# A minibinder against the phosphohistidine phosphatase SixA

A phenylalanine on a strand of SixA stood at the center of this site, offering both its ring for packing and its backbone for hydrogen bonding. The target came from the Bacteroidota/Chlorobiota group, and its partner was a 68-residue minibinder. All structures and binding effects here were computed, not measured.

Target sequence: MHLWILRHGEALRPPHVDDADRPLSDVGMRQANAAAVAISKLEVLEEIWTSPLLRARQTSDAFARACTGVPVRVVEELAPGTRPRTIVDLLRTSQTKSVLLVTHEPLSSDLTSFLAAGDGSLHVEFTPCTLALLAFGRDIRKGGGIIRAFLPPEAILHQRITHRS

Starting binder: MEYKEFTIYVNKYDEKKYKKFYKQAKKSAKRNGGNAYEDEDTYYLDDFSGKKVKYKSFVVEYPIEKEQ

A model of the two together, with the target as the first chain:
């Protein structure tokens, strides 16, 4: 099972706009487009789960365009304020082998630490549109995640896979 | 033995965060038939706003098993 964890792209803060309605900036749109193209070349996603907040939905739209035919699901628990265990419980009831989560800080970093280290001790930080890949050989569970990628948006365009002998 | 390699970039080099991340990734990789090793270089990558951002990286590798 592959779990992709993405923080939404850079967002604007226009005056008099509720937080839930903050849109992506032009930079945020370019970040999301680059990430979507990169992932579409690496694997076929089975599902995209997005926070209901506008900036997350706009980020996921870039993936829906680049990954033709992939269902997008609005998951309320990906909104701010959710604990990692809640997301793990939802993932355990799913039968998908490749899913992208589009969410927010601190959940993106807390979930990554929880799955990779089993607790909050791994102090990673997601900048806007930072992408993590965790692989699981068995059931998704705390401390069972194998870190396969951690890519700020700047590094996504420079990602490569090499062979050594 | 051929290896499939994955590069992990640590945004804005922070020695404590880098060391914890590397140690956890190496432990997890070894438990799963792989390994990890540090990249000696530091990278300056252009961000989407036109600034250069400093990164340190490490590599996680797994053997490509093709013998049957």

At the start, binder Tyr9 paired backbones with that phenylalanine, target Phe150. Each design made swaps in the parent, meaning the best binder so far.

## 1. Positions 6, 8 and 14

When methionine in place of Phe6, valine in place of Ile8 and asparagine in place of Asp14 were modeled, the complex was destabilized. On the binder's first strand, Phe6 had rested against target Arg148, and Ile8 against target Ala149 and Phe150; loop residue Asp14 had no lasting contact. The variant could not be placed reliably, leaving the cause unresolved.

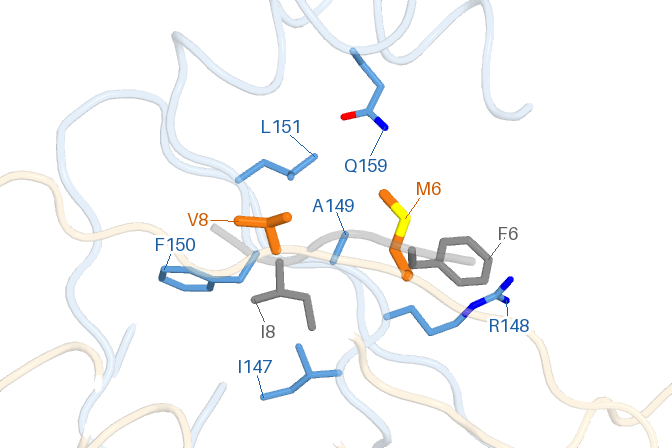
Methionine in place of Phe6 and valine in place of Ile8, with old side chains gray, new ones orange and target residues, including Arg148, Ala149 and Phe150, blue. Throughout, dashed lines are the polar contacts of just the one model drawn; the text goes by what most predictions agree on, which may be fewer bonds.

## 2. Positions 8, 45 and 62

For predicted binding, leucine in place of Ile8, isoleucine in place of Leu45 and phenylalanine in place of Tyr62 were together very harmful. All were interface strand positions: Leu45 had met target Glu154, Ala155 and His158, and Tyr62 target Ile146 and Arg148. Although chemically conservative, the swaps left no dependable bound arrangement.

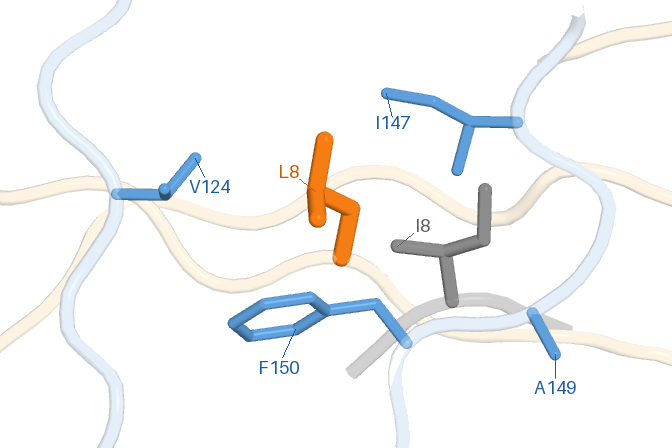
Leucine in place of Ile8, near target Val124, Ile147, Ala149 and Phe150.

## 3. Position 21

The variant with leucine in place of Phe21 was predicted to bind more weakly than the parent. From the binder's helix, the ring had nestled among target Leu122, Val124, Ile147 and Phe150. Leucine may have underfilled this hydrophobic patch, though the model was too uncertain to show it.

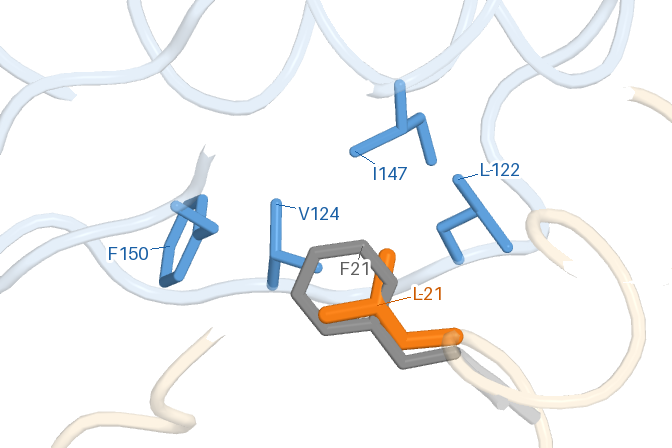
Leucine in place of Phe21, near target Leu122, Val124, Ile147 and Phe150.

## 4. Position 46

When glutamate in place of Asp46 was modeled, the complex was stabilized. Either acid on the binder's third strand only grazed target Glu154, so local contacts did not explain the gain. Elsewhere, binder Lys17 picked up target His123. Glu46 was carried forward.

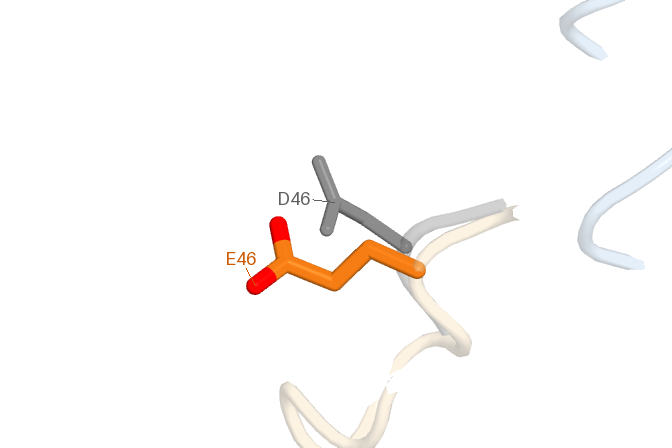
Glutamate in place of the binder's Asp46.

## 5. Position 8

For predicted binding, valine in place of Ile8 was harmful. Valine still touched target Ala149 and Phe150. Being one carbon smaller, it perhaps fitted less snugly in this parent, but the contacts showed no difference.

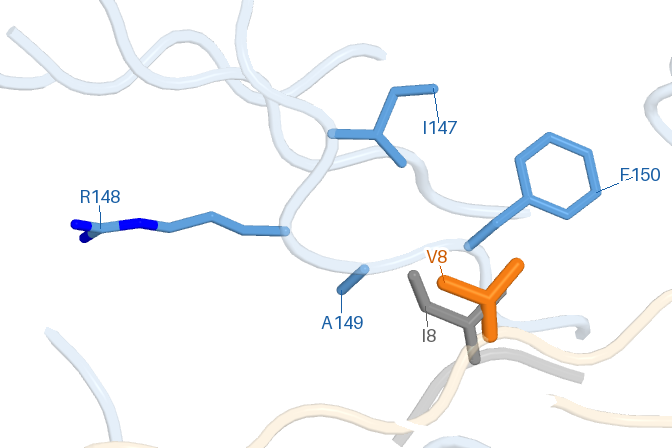
Valine in place of Ile8, beside target Ala149 and Phe150.

## 6. Position 4

With arginine in place of Lys4, computed binding was weaker than the parent's. This first-strand side chain moved from target His163 to Ile161, and binder Leu45 lost target His158. Charge was conserved, which suggested that arginine's bulkier tip had shifted the fit.

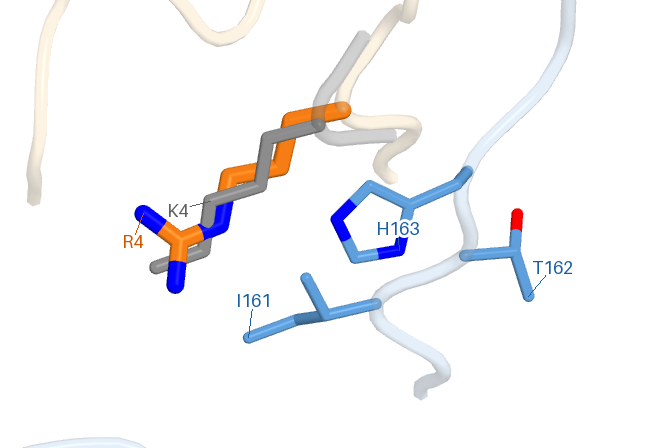
Arginine in place of Lys4, near target Ile161, Thr162 and His163.

## 7. Position 28

When glutamine in place of Ser28 was modeled, the complex became more stable. Serine had scarcely reached the target from the binder's helix. Glutamine hydrogen-bonded to the backbone of target Ala116, Gly145 and Ile147 and lay against Ile146, so its longer reach and amide tip probably explained the gain. Target Ile147 exchanged binder Phe21 for Gln24 and Ala25, while binder Asn32 lost target Ile146. Gln28 was kept.

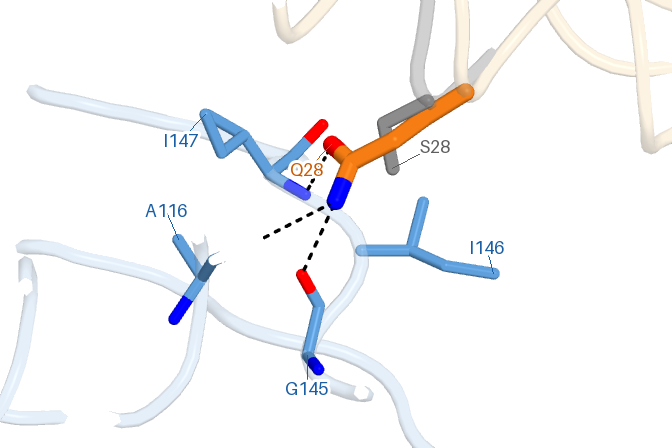
Glutamine in place of Ser28, with target Ala116, Gly145, Ile146 and Ile147.

## 8. Positions 4, 9 and 48

For predicted binding, tryptophan in place of Lys4, leucine in place of Tyr9 and glutamate in place of Phe48 were severely harmful. Lys4 had no consistent partner in this parent, but Tyr9 had covered target Leu151, Pro152 and Ala155, and loop residue Phe48 target Arg30, Gln31, Ala34 and Pro153. Losing both rings plausibly hurt, although no trustworthy complex emerged to confirm this.

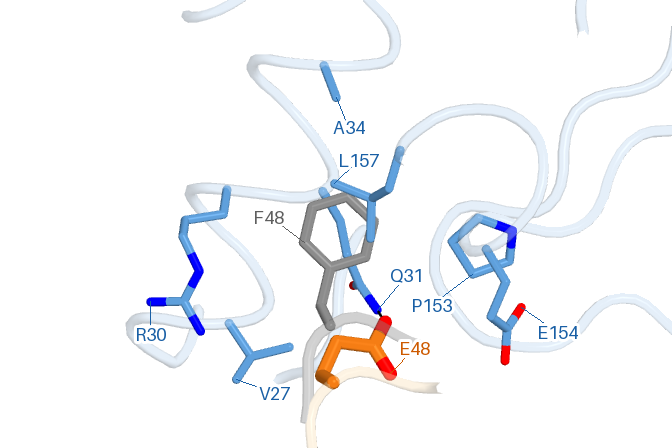
Glutamate in place of Phe48, near target Arg30, Gln31, Ala34 and Pro153.

## 9. Position 48

The variant with serine in place of Phe48 was expected to bind more weakly than the parent. Serine touched only target Val27, giving up the ring's packing and a backbone hydrogen bond to target Arg30. Binder Asp47 also came near the like-charged target Glu154. Serine seemed too small and polar for this surface.

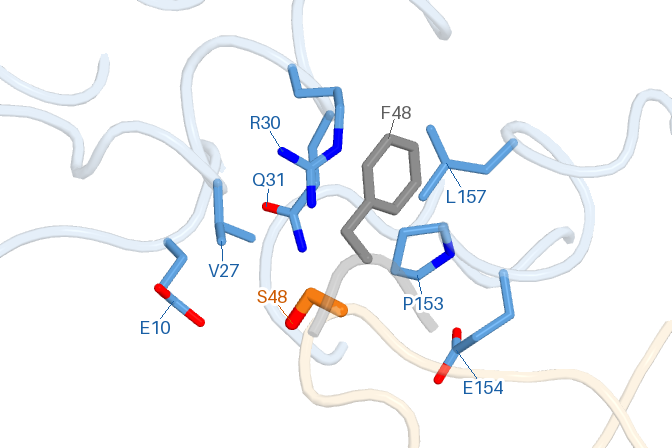
Serine in place of Phe48, near target Val27, Arg30 and Glu154.

## 10. Positions 8, 49 and 67

When valine in place of Ile8, histidine in place of Ser49 and leucine in place of Glu67 were modeled, the complex was stabilized. In the binder's loop, His49 hydrogen-bonded to target Glu10 and leaned on Val27, which serine had only brushed. Val8 lost target Ile147, and Leu67 found no steady partner. Binder Tyr9 gained a hydrogen bond to the backbone of target Arg160. Since Val8 alone had hurt earlier, His49 was a plausible contributor, but it was never isolated. All three swaps were kept.

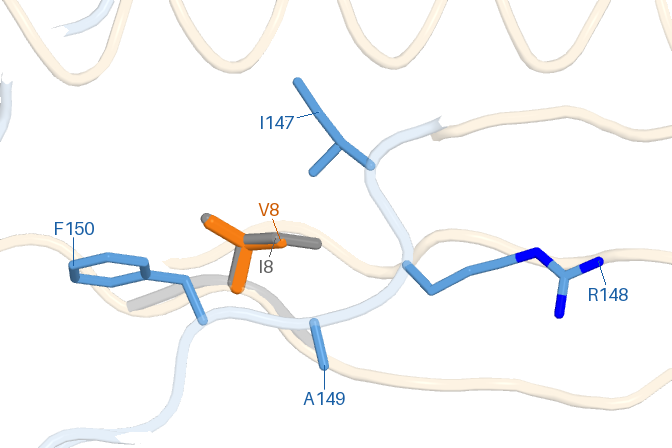
Valine in place of Ile8, alongside target Ile147, Ala149 and Phe150.

## 11. Positions 20, 43 and 55

For computed binding, glutamate in place of Lys20, arginine in place of Tyr43 and phenylalanine in place of Tyr55 were harmful. On the helix, Glu20 gained a hydrogen bond to target His123. On the strands, Arg43 lost tyrosine's contact with target Arg160, perhaps through charge repulsion, and Phe55, lacking a hydroxyl, lost the hydrogen bond to target Glu154. These losses may have outweighed the gain.

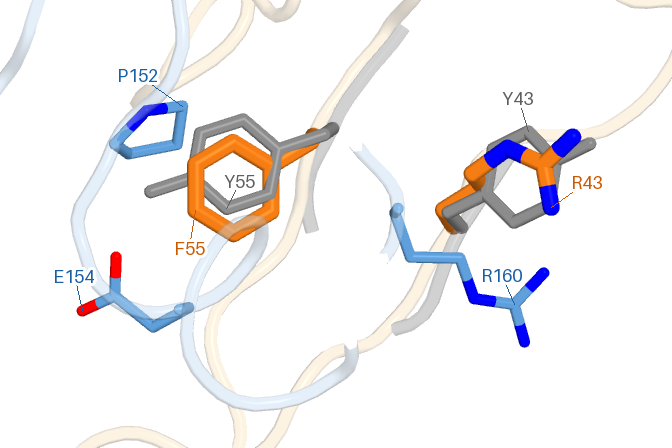
Phenylalanine in place of Tyr55 and arginine in place of Tyr43, with target Pro152, Glu154 and Arg160.

## 12. Positions 10, 17 and 48

With phenylalanine in place of Val10, arginine in place of Lys17 and leucine in place of Phe48, predicted binding fell below the parent's. Arg17 formed a salt bridge from the helix to target Glu125, but Phe10 lost target Val124, and Leu48 lost target Gln31 and Pro153. Binder Thr7 no longer paired with the backbone of target Phe150, possibly because the bulkier Phe10 disturbed the first strand.

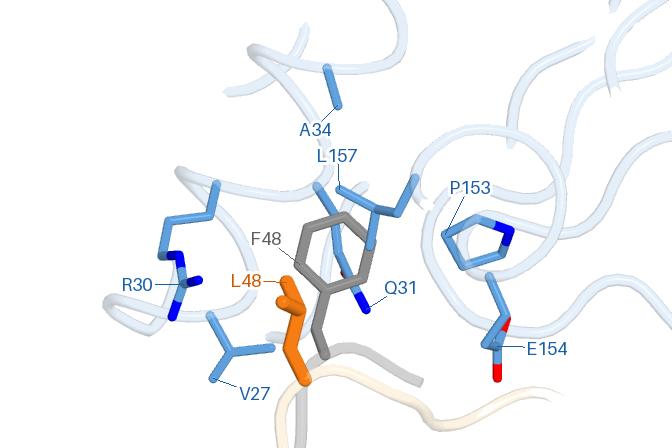
Leucine in place of Phe48, near target Val27, Arg30, Gln31 and Pro153.

## 13. Positions 25, 48 and 61

When lysine in place of Ala25, isoleucine in place of Phe48 and valine in place of Glu61 were modeled, the complex was greatly destabilized. Lys25 traded packing against target Ile147 for a hydrogen bond to the backbone of target Gly143. Binder Phe21 lost target Val124 and Phe150, suggesting a displaced helix. Ile48 retained only target Val27, and strand position 61 stayed unengaged.

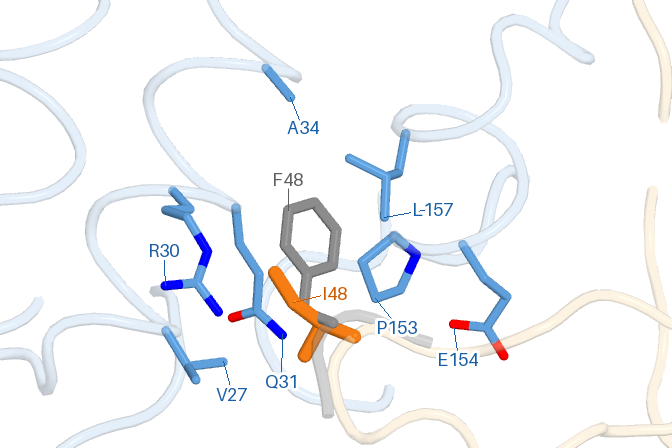
Isoleucine in place of Phe48, near target Val27, Arg30 and Leu157.

## 14. Positions 4, 21 and 48

For predicted binding, glutamate in place of Lys4, leucine in place of Phe21 and leucine in place of Phe48 were beneficial. Where lysine had been idle, Glu4 made a salt bridge and a backbone hydrogen bond with target Arg148, despite lying near target Glu43. Leu21 kept target Leu122 and Val124 but lost Phe150, while Leu48 kept target Val27, Arg30 and Leu157. Binder Phe6 also gained target Trp4. Both leucines had appeared in weaker designs, so the charge reversal was a likely but unproven source of the gain. All three swaps were carried forward.

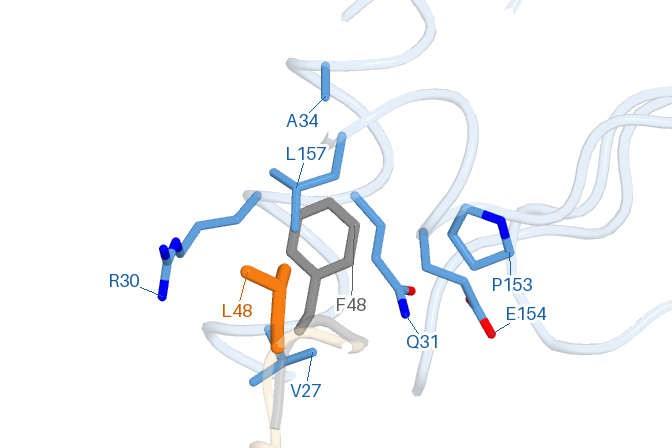
Leucine in place of Phe48, with target Val27, Arg30 and Leu157.

## 15. Positions 3, 6 and 48

The variant with phenylalanine in place of Tyr3, methionine in place of Phe6 and serine in place of Leu48 was predicted to bind far more weakly than the parent. Phe3 merely skimmed target Arg164. Met6 lost target Trp4, Leu42 and Ile161, and Ser48 exchanged leucine's packing for a hydrogen bond to target Gln31. Thinner hydrophobic contact at both sites probably contributed.

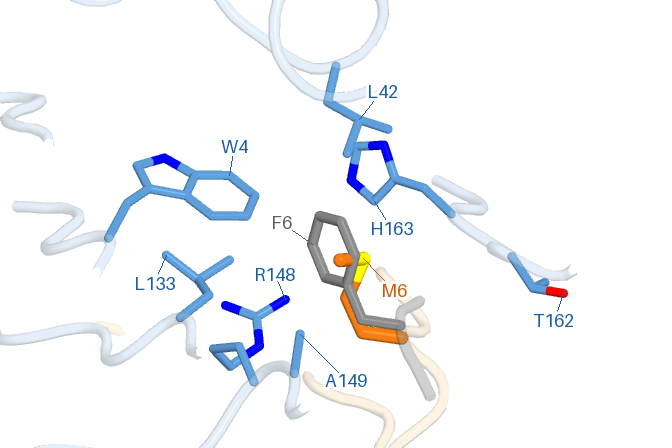
Methionine in place of Phe6, near target Trp4, Leu42, Leu133 and Arg148.

## 16. Positions 21, 24 and 46

When tyrosine in place of Leu21, arginine in place of Gln24 and tyrosine in place of Glu46 were modeled, the complex was strongly destabilized. Leu21 and Gln24 had shared target Leu122, Gln24 had hydrogen-bonded to the backbone of target Ala116, and the Glu46 backbone to target His158. Larger side chains may have crowded the helix face, but the binder's placement was too uncertain to tell.

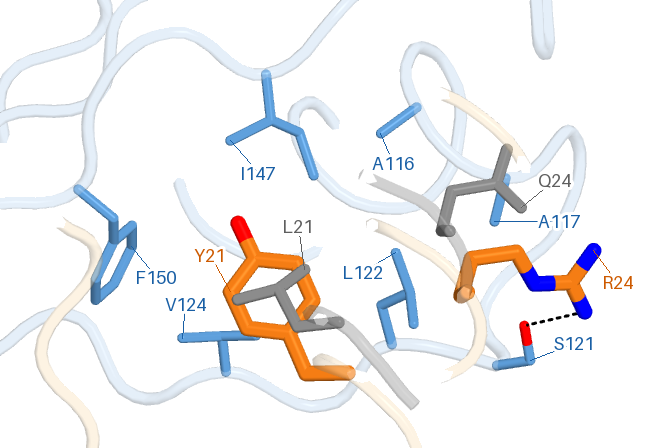
Arginine in place of Gln24 and tyrosine in place of Leu21, near target Ala116, Leu122, Val124 and Ile147.

## What the predictions favored

Design 14 was the best overall, with a confidently modeled interface and far better predicted binding than the start. It carried Glu4, Val8, Leu21, Gln28, Glu46, Leu48, His49 and Leu67.

Final binder: MEYEEFTVYVNKYDEKKYKKLYKQAKKQAKRNGGNAYEDEDTYYLEDLHGKKVKYKSFVVEYPIEKLQ

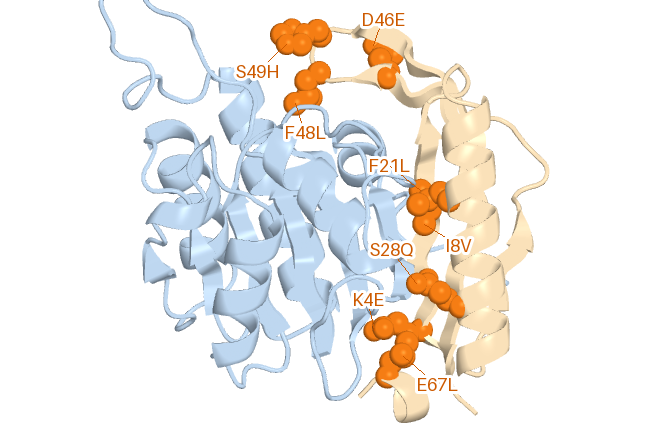
The final complex, with the target pale blue, the binder pale orange and side chains that differ from the start as orange spheres.

The predictions favored a first strand paired with target Phe150 through the backbones of binder Thr7 and Tyr9. That strand carried aromatic rings at 6 and 9, a branched hydrophobic residue at 8 and an acid at 4 facing target Arg148. On the binder's helix, they favored a hydrophobic residue at 21 and glutamines at 24 and 28 that reached the target's backbone. Farther along, they favored glutamate at 46, phenylalanine or leucine at 48, histidine at 49 toward target Glu10, and tyrosines at 43 and 55.

Several of these preferences rested on combined swaps, and Val8, Leu21 and Leu48 succeeded only alongside other changes. The models argued against serine at 48 and arginine at 4 and, less directly, against removing the rings at 6 and 9 or putting long, charged side chains at 24 and 25.